# A nanobody against a putative transcriptional regulator from Chitinophaga

The most distinctive residue of this site is an aspartate, sitting on a loop amid largely hydrophobic side chains. It belongs to our target, a putative transcriptional regulator from Chitinophaga, and all three CDRs of the starting nanobody meet it. Every structure and outcome here is a prediction, and none has been checked by experiment.

Target sequence: MVSLSPGILLIADPFLKDQNFARTVVLLCEHQEDKGSFGFVINKVFDQHLNDLVPEVLINDIKIYYGGPVQIDTIHFIHQQPELIRGGFEISQGVYWGGEFDQVVSLINSGRLDLNKIKFFIGYSGWSGGQLENELNDKSWILSESNVPLVFEEKEQNIWPQALKNLGSNFAIMANFPIDPLLN

Starting nanobody: QVQLQESGGGLVQAGGSLRLSCAASGHLFFINTMGWFRQAPGKEREFVGAINWKDGSTSYADSVKDRFTISRDNAKNTVYLEMNNLKPEDTAVYYCAAEWRIDIIGGPSVTKDYWGQGTQVTVSS

This is the structural model for those sequences.
């Protein structure tokens, strides 16, 4: 049984209609039952690249993802290279949230950062205390164990269906449901 | 990335009123503040007033307080400057400006200022 904890995935139910979360997967970064939770939608690509927002980054094709509706004027990042990027907080299994951004820029520009081990977000997804639990009771989310390769290595359009398929055959069927049968 | 286009300038008698418009287009997601500056001949560009895009709060230079009002139309991405009781010293080129801002966890904020081309306001005595 998967429980709410940092590093798990929240997989949107196929029939979730919220425009921010329909067919999304959220990496849960922090969970406290009485104080709330936050995480990032990992499969919605933003229409600008990192260099478009941060000109000091010289590589011009680094994707940014829409992490959620909270603080949409703030860049966050997660990464798997704590030996290179100091600071931040470990979420789970060698995945860190944040760190010294000047180091990130320097490593990108010198070609020393593995870009397959870092992911950038605009905004985040947040829940007040008890709110995420209520959404689980309403079956808005399917919980999955941590899956680091899915977070960093899978193509964004495949993340949601692959997350379902990874849970077994019953969930793999849900990945094939029509996108919009209930919105009509 | 962000384009600003002013309109509504012109010649007006002292004591009169004029309304300037500034239409914004492009990537407006990160606009934090929009406002107005002006530059009279031979003088430095000076702040007139601004509106916070997120909460709608306004601020004004002392010289225009109580005479000028800034408002916005979110549907049209347009900011207005209502100028009342105009004085000859209000004669200037008026520029619309926008502060584009993004914060970075673990790093400094990135800001950019965008400017319109300006519109002339002339107040005759």

That aspartate, target D73, forms a salt bridge with K54 of the binder's CDR2. In CDR1, F29 and F30 both lie against target F46. CDR3 makes backbone hydrogen bonds to target D73, I75 and F101, while its I102 and I104 cover a hydrophobic patch formed by target L53, V54, I75, F101 and I122.

## The strand edge and the salt bridge

The I105H mutant ranks lower than the starting design, which remains the incumbent. Binder I105 hydrogen-bonds to the backbone of target I75 and rests on T74 and H76. The mutant cannot be placed reliably, so what histidine does in this background is unclear.

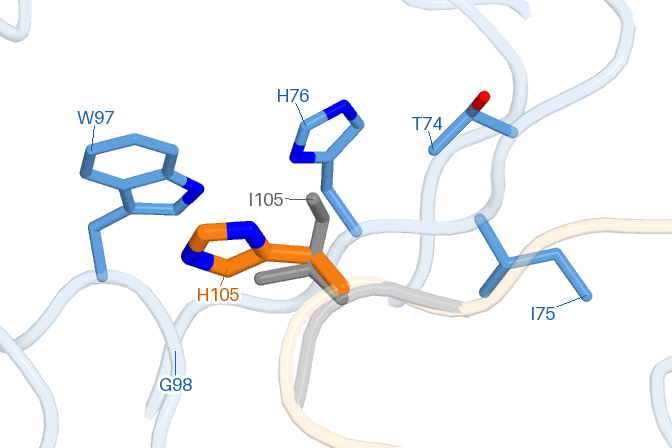
Binder I105H beside target T74, I75, H76 and W97, with the old side chain gray, the new one orange and target residues blue. Here and below, any dashes link polar atoms that lie close in one sampled model; only those that persist from model to model count as bonds in the text.

With F30W/I104S, computed binding goes down. Binder F30 nestles among target F46, L53, D73 and I122, and binder I104 lies on V54, I75 and F101. No dependable pose emerges. Tryptophan may be too bulky, and serine offers little hydrophobic surface, but the two effects cannot be separated.

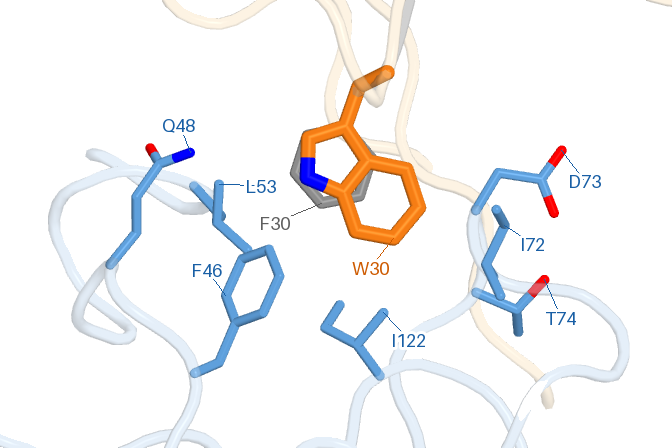
Binder F30W, laid onto the earlier pose, among target F46, L53, D73 and I122.

K54H makes a poorer predicted binder. The binder gives up the lysine that pairs with target D73, and its placement becomes uncertain. Histidine is shorter and mostly neutral, so it probably cannot maintain that salt bridge.

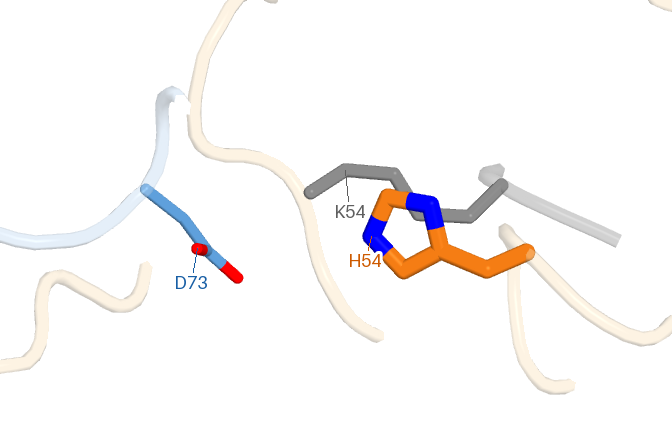
Binder K54H with target D73.

## CDR3 over the hydrophobic patch

The modelled interaction gets much weaker with G106V/V110P. Binder G106 makes a backbone hydrogen bond to target F101, while V110 only grazes target L53 and P55. Both mutations restrict the backbone and could distort CDR3, though there is no trustworthy pose to confirm it.

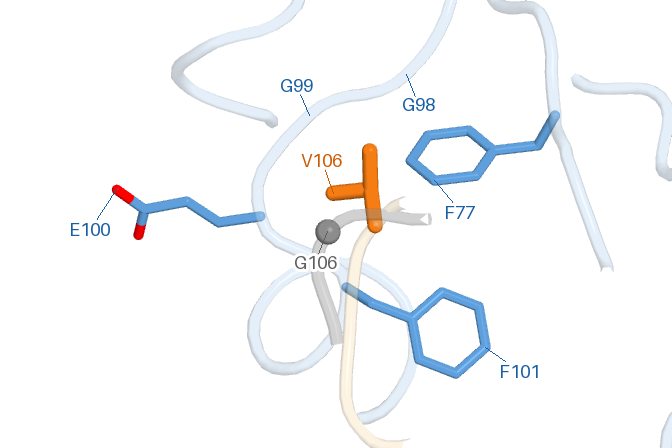
Binder G106V, superimposed on the earlier pose, near target F77, G99, E100 and F101.

I102K/I104V ranks far lower than the incumbent. Binder I102 sits against target L53, I75 and I122, a nonpolar setting likely to disfavor a charged lysine. Valine also shortens the reach of position 104 toward target V54, I75 and F101. Either could matter, and the mutant's position on the target is unresolved.

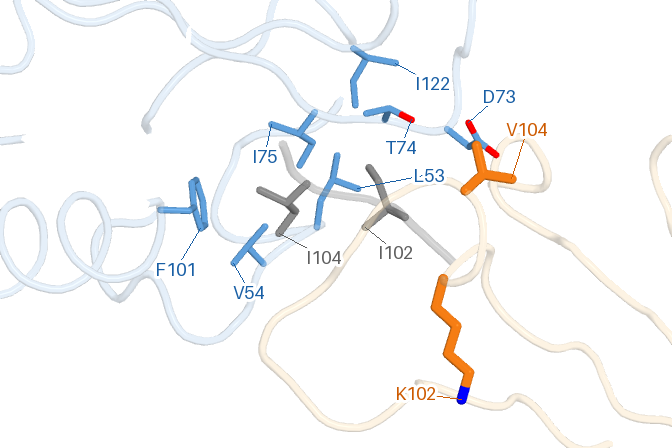
Binder I102K/I104V, laid onto the earlier pose, with target L53, V54, I75, F101 and I122.

R101L/P108S is inferior by the score and yields no convincing pose. Binder R101 only brushes target D73, as binder P108 does target D102, so direct contacts do not explain the loss. An effect on loop shape is possible.

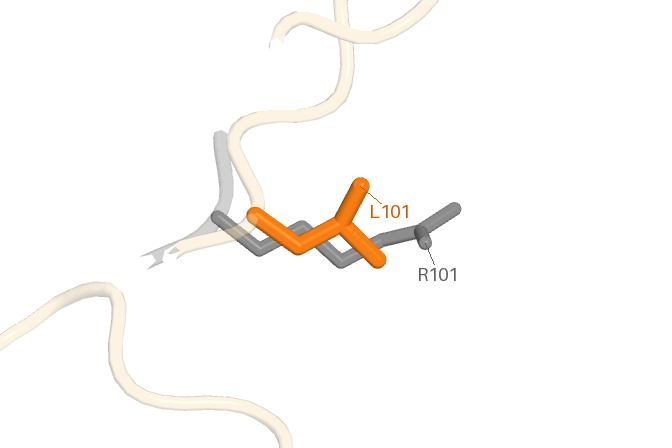
Binder R101L, with no target residue near enough to draw.

## Opposite the target's aspartate

Computed binding falls with F30P/D103W, and the complex cannot be modelled with confidence. Proline removes the binder ring that lies against target F46, L53, D73 and I122. Tryptophan replaces binder D103, which rests on target T74 and pairs with the backbones of D73 and I75. The pair tells us little about either mutation alone.

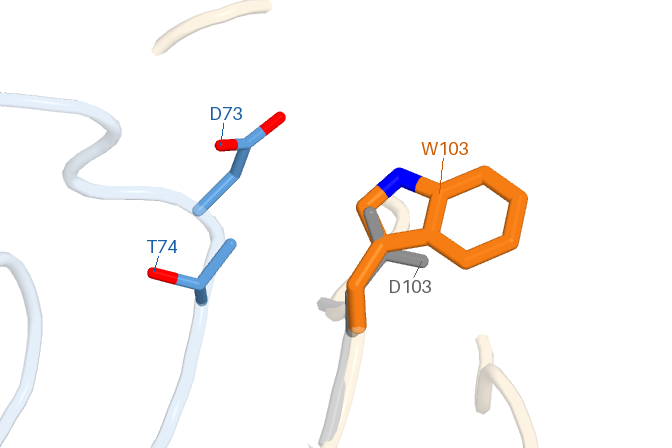
Binder D103W beside target D73 and T74.

D103Y ranks higher and becomes the incumbent. The tyrosine keeps both backbone hydrogen bonds and the contact with target T74, and it now packs against D73 as well. The old aspartate held a negative charge close to that of target D73, so the gain plausibly comes from exchanging repulsion for a broad, neutral ring.

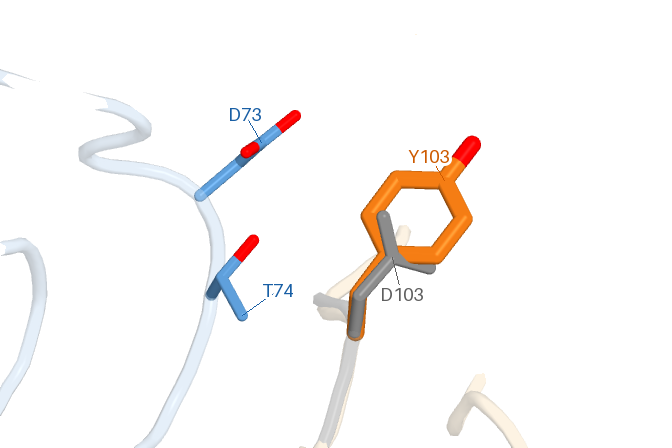
Binder D103Y beside target D73 and T74.

## The returning arm of CDR3

G107D is a far poorer predicted binder. Binder G107 barely reaches target F101, and the mutant has no reliable placement. The loop may need glycine's flexibility here, and an acid could also be repelled by nearby target D102.

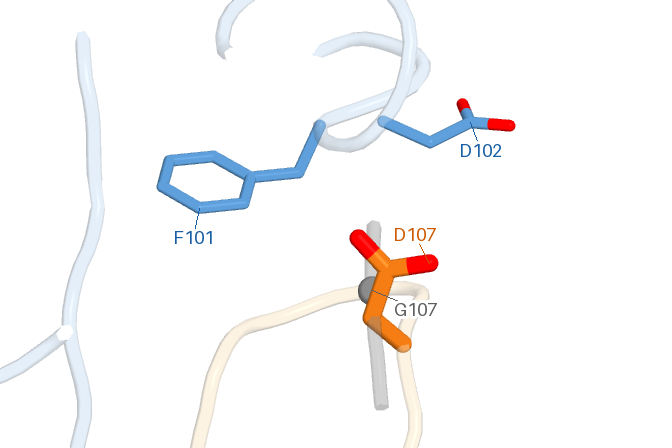
Binder G107D near target F101 and D102.

V110L leaves computed binding essentially unchanged and is not kept. The binder's valine skims target L53 through E56, whereas leucine settles on V54, and binder F29 picks up target I122. The extra packing brings no evident benefit.

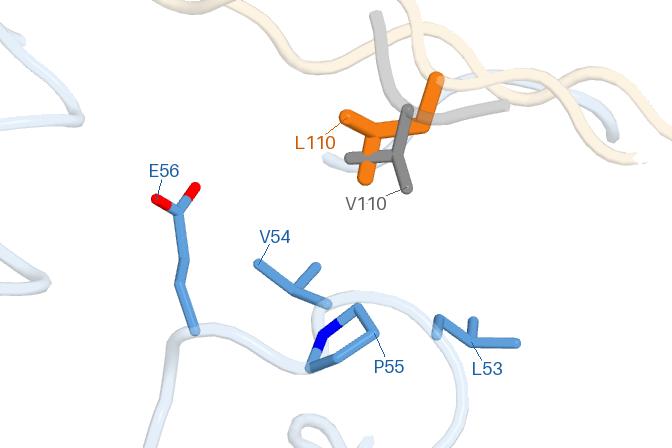
Binder V110L alongside target L53, V54, P55 and E56.

With I102R/K112R, the modelled interaction gets weaker. Binder R102 still touches target I75, but trades packing on L53 and I122 for a hydrogen bond to the L53 backbone and a salt bridge with E56. Binder K112 bonds to the backbone of target D52 and leans on P55, while R112 holds no steady contact.

Elsewhere, binder F29 gains target L53 and I122, and binder I105 gains W97. However, the K54 salt bridge disappears, as do the contacts of binder F30 with target F46 and binder W100 with target L53. The new interactions apparently fail to repay the losses.

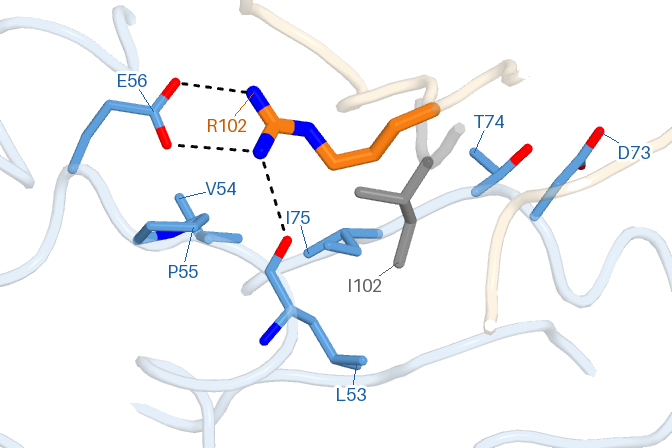
Binder I102R among target L53, V54, E56 and I75.

## The rim and the central CDR3 contacts

H27Y/W100R is superior by the score, and both mutations join D103Y in the incumbent. Binder Y27 keeps the histidine's hydrogen bond to target D47 and its contact with Q48, and adds packing against D47. Binder R100 exchanges tryptophan's contact with target L53 for a hydrogen bond to the D52 backbone, and binder V110 now rests on target V54. Both new side chains seem suited to this polar rim, but neither can be credited alone.

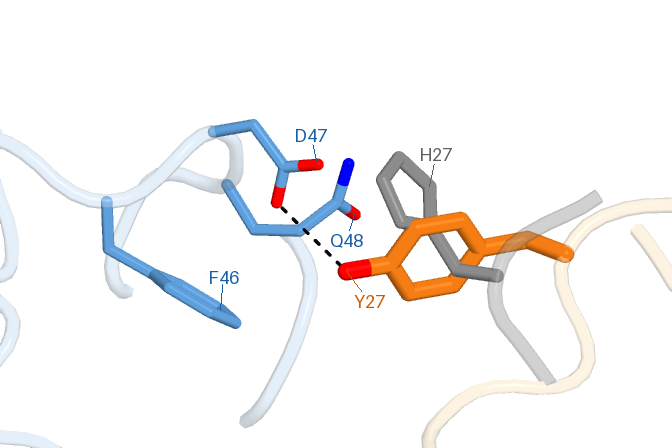
Binder H27Y with target F46, D47 and Q48.

Computed binding drops sharply with I102L/Y103R. The contacts do not explain why: binder L102 still lies on target L53 and I75, and R103 retains the tyrosine's backbone bonds and packing partners. Side-chain shape may matter at either position. Placing a positive residue beside target D73 is evidently no guarantee of a gain.

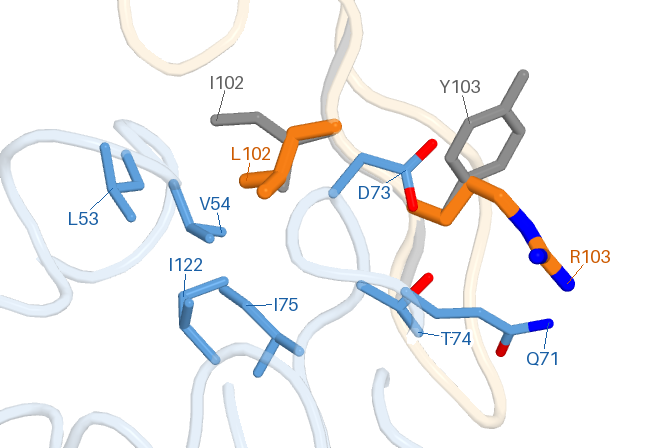
Binder I102L/Y103R with target L53, D73, T74 and I75.

Y103T/I104V also ranks far lower. Binder T103 keeps the backbone bonds but loses the packing on target D73 and T74, while V104 holds target I75 and F101 but no longer reaches V54. This suggests that backbone pairing needs support from sufficiently large side chains, at one or both positions.

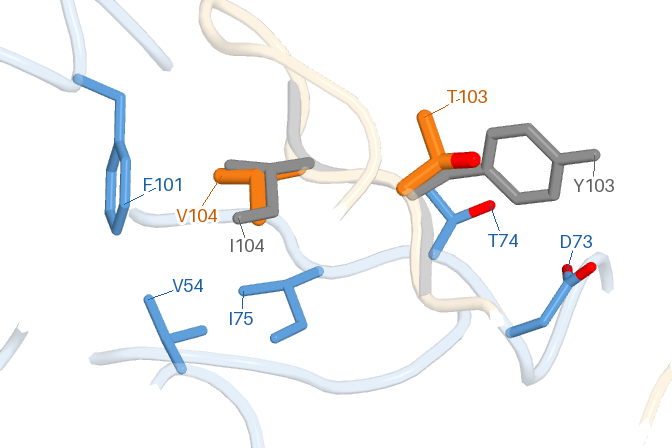
Binder Y103T/I104V with target V54, D73, T74, I75 and F101.

## Around the target's aromatic residues

F29I ranks about level with the incumbent, which stays. Binder I29 keeps the contact with target I72 and loses the one with F46, so an aromatic ring seems dispensable at this position.

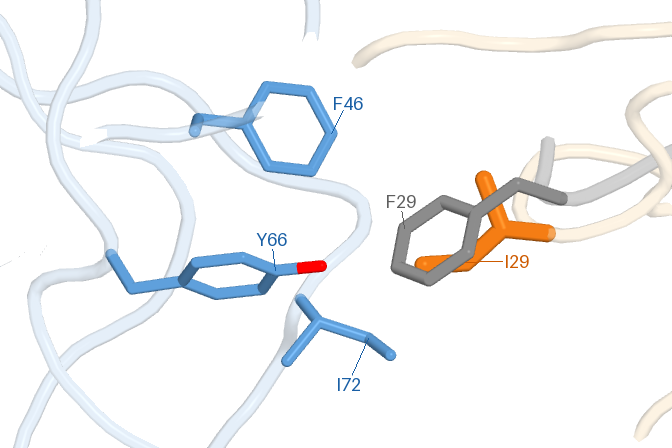
Binder F29I near target F46, Y66 and I72.

F29L/I105H gives a better predicted binder and takes over as the incumbent. Binder L29 touches both target F46 and I72, as phenylalanine does. Binder H105 keeps the backbone bond to target I75 and the contact with H76, and swaps T74 for W97, a reasonable partner for an imidazole ring. Binder I104 meanwhile loses its contact with target I75.

I105H alone ranks lower in the starting design. Either leucine supplies the gain here, or histidine's value depends on the mutations around it.

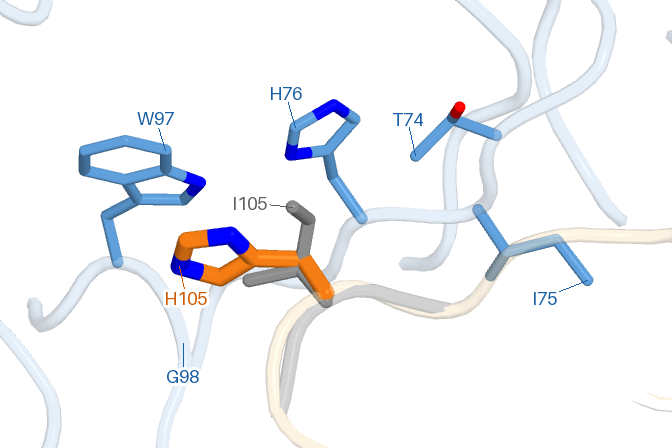
Binder I105H with target T74, I75, H76 and W97.

G107E makes the modelled interaction much weaker. Where glycine hardly meets target F101, glutamate packs against it and hydrogen-bonds to its backbone, but also brings a like charge near target D102. Binder G106 loses its own bond to F101, and binder I104 shifts from target V54 to I75. As with G107D, charge repulsion, a disturbed loop or both could be responsible.

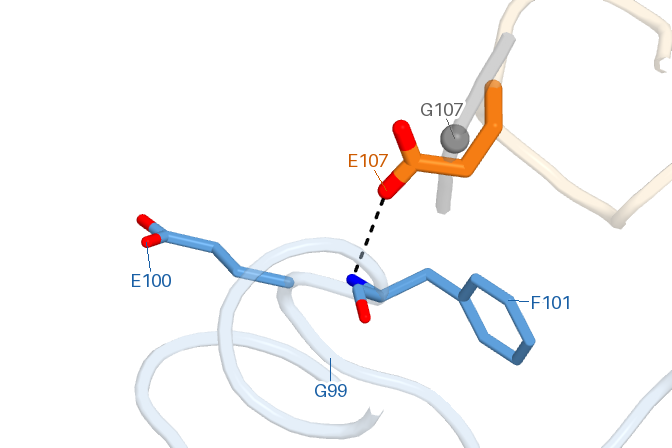
Binder G107E beside target G99, E100 and F101.

F30V is inferior by the score. Valine retains only target D73, giving up F46, L53 and I122. Its neighbours loosen too, with binder Y27 releasing target D47 and binder L29 leaving F46. The phenyl ring appears to anchor this stretch of CDR1.

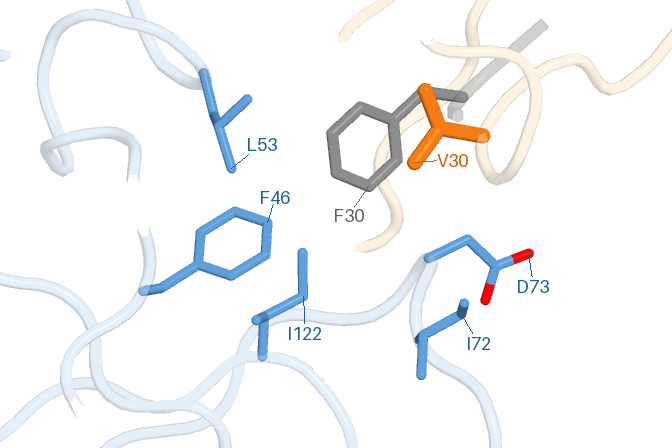
Binder F30V among target F46, L53, I72, D73 and I122.

## The whole interface

The best design carries H27Y/F29L/W100R/D103Y/I105H. It ranks far higher than the start, and its predicted interface is moderately confident.

Final nanobody: QVQLQESGGGLVQAGGSLRLSCAASGYLLFINTMGWFRQAPGKEREFVGAINWKDGSTSYADSVKDRFTISRDNAKNTVYLEMNNLKPEDTAVYYCAAERRIYIHGGPSVTKDYWGQGTQVTVSS

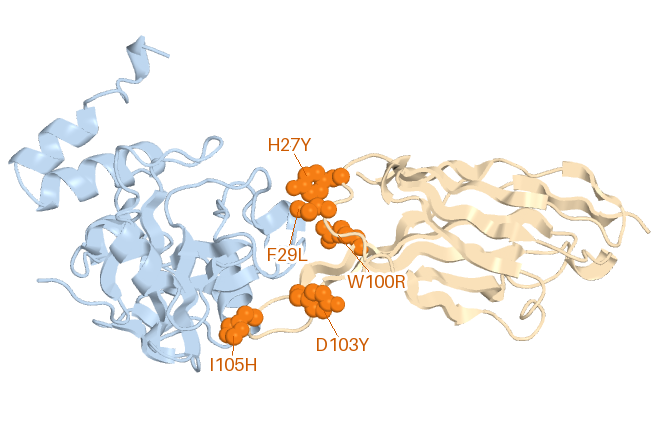
The final complex, with the target pale blue, the binder pale orange and side chains that differ from the start as orange spheres.

The predictions favor a CDR3 whose backbone pairs with target D73 and I75 through binder positions 103 and 105, and with target F101 through G106. They favor hydrophobic support from binder F30, I102 and I104, although the two isoleucines are only ever changed in double mutants. Target D73 is best served by a lysine at binder 54 for the salt bridge and a neutral tyrosine at 103 for packing.

Toward the edges, the preferred binder has Y27 on target D47, and R100 bonded to the target backbone, at L53 in the final model. Binder position 29 accepts several hydrophobic side chains, and 110 takes valine or leucine. H105 is supported only in the company of the other retained mutations.

The predictions argue against shrinking binder 30 or 104, charging 102, stiffening the loop at 106 and 110 together, and putting an acid at 103 or 107, where the target already has an aspartate nearby.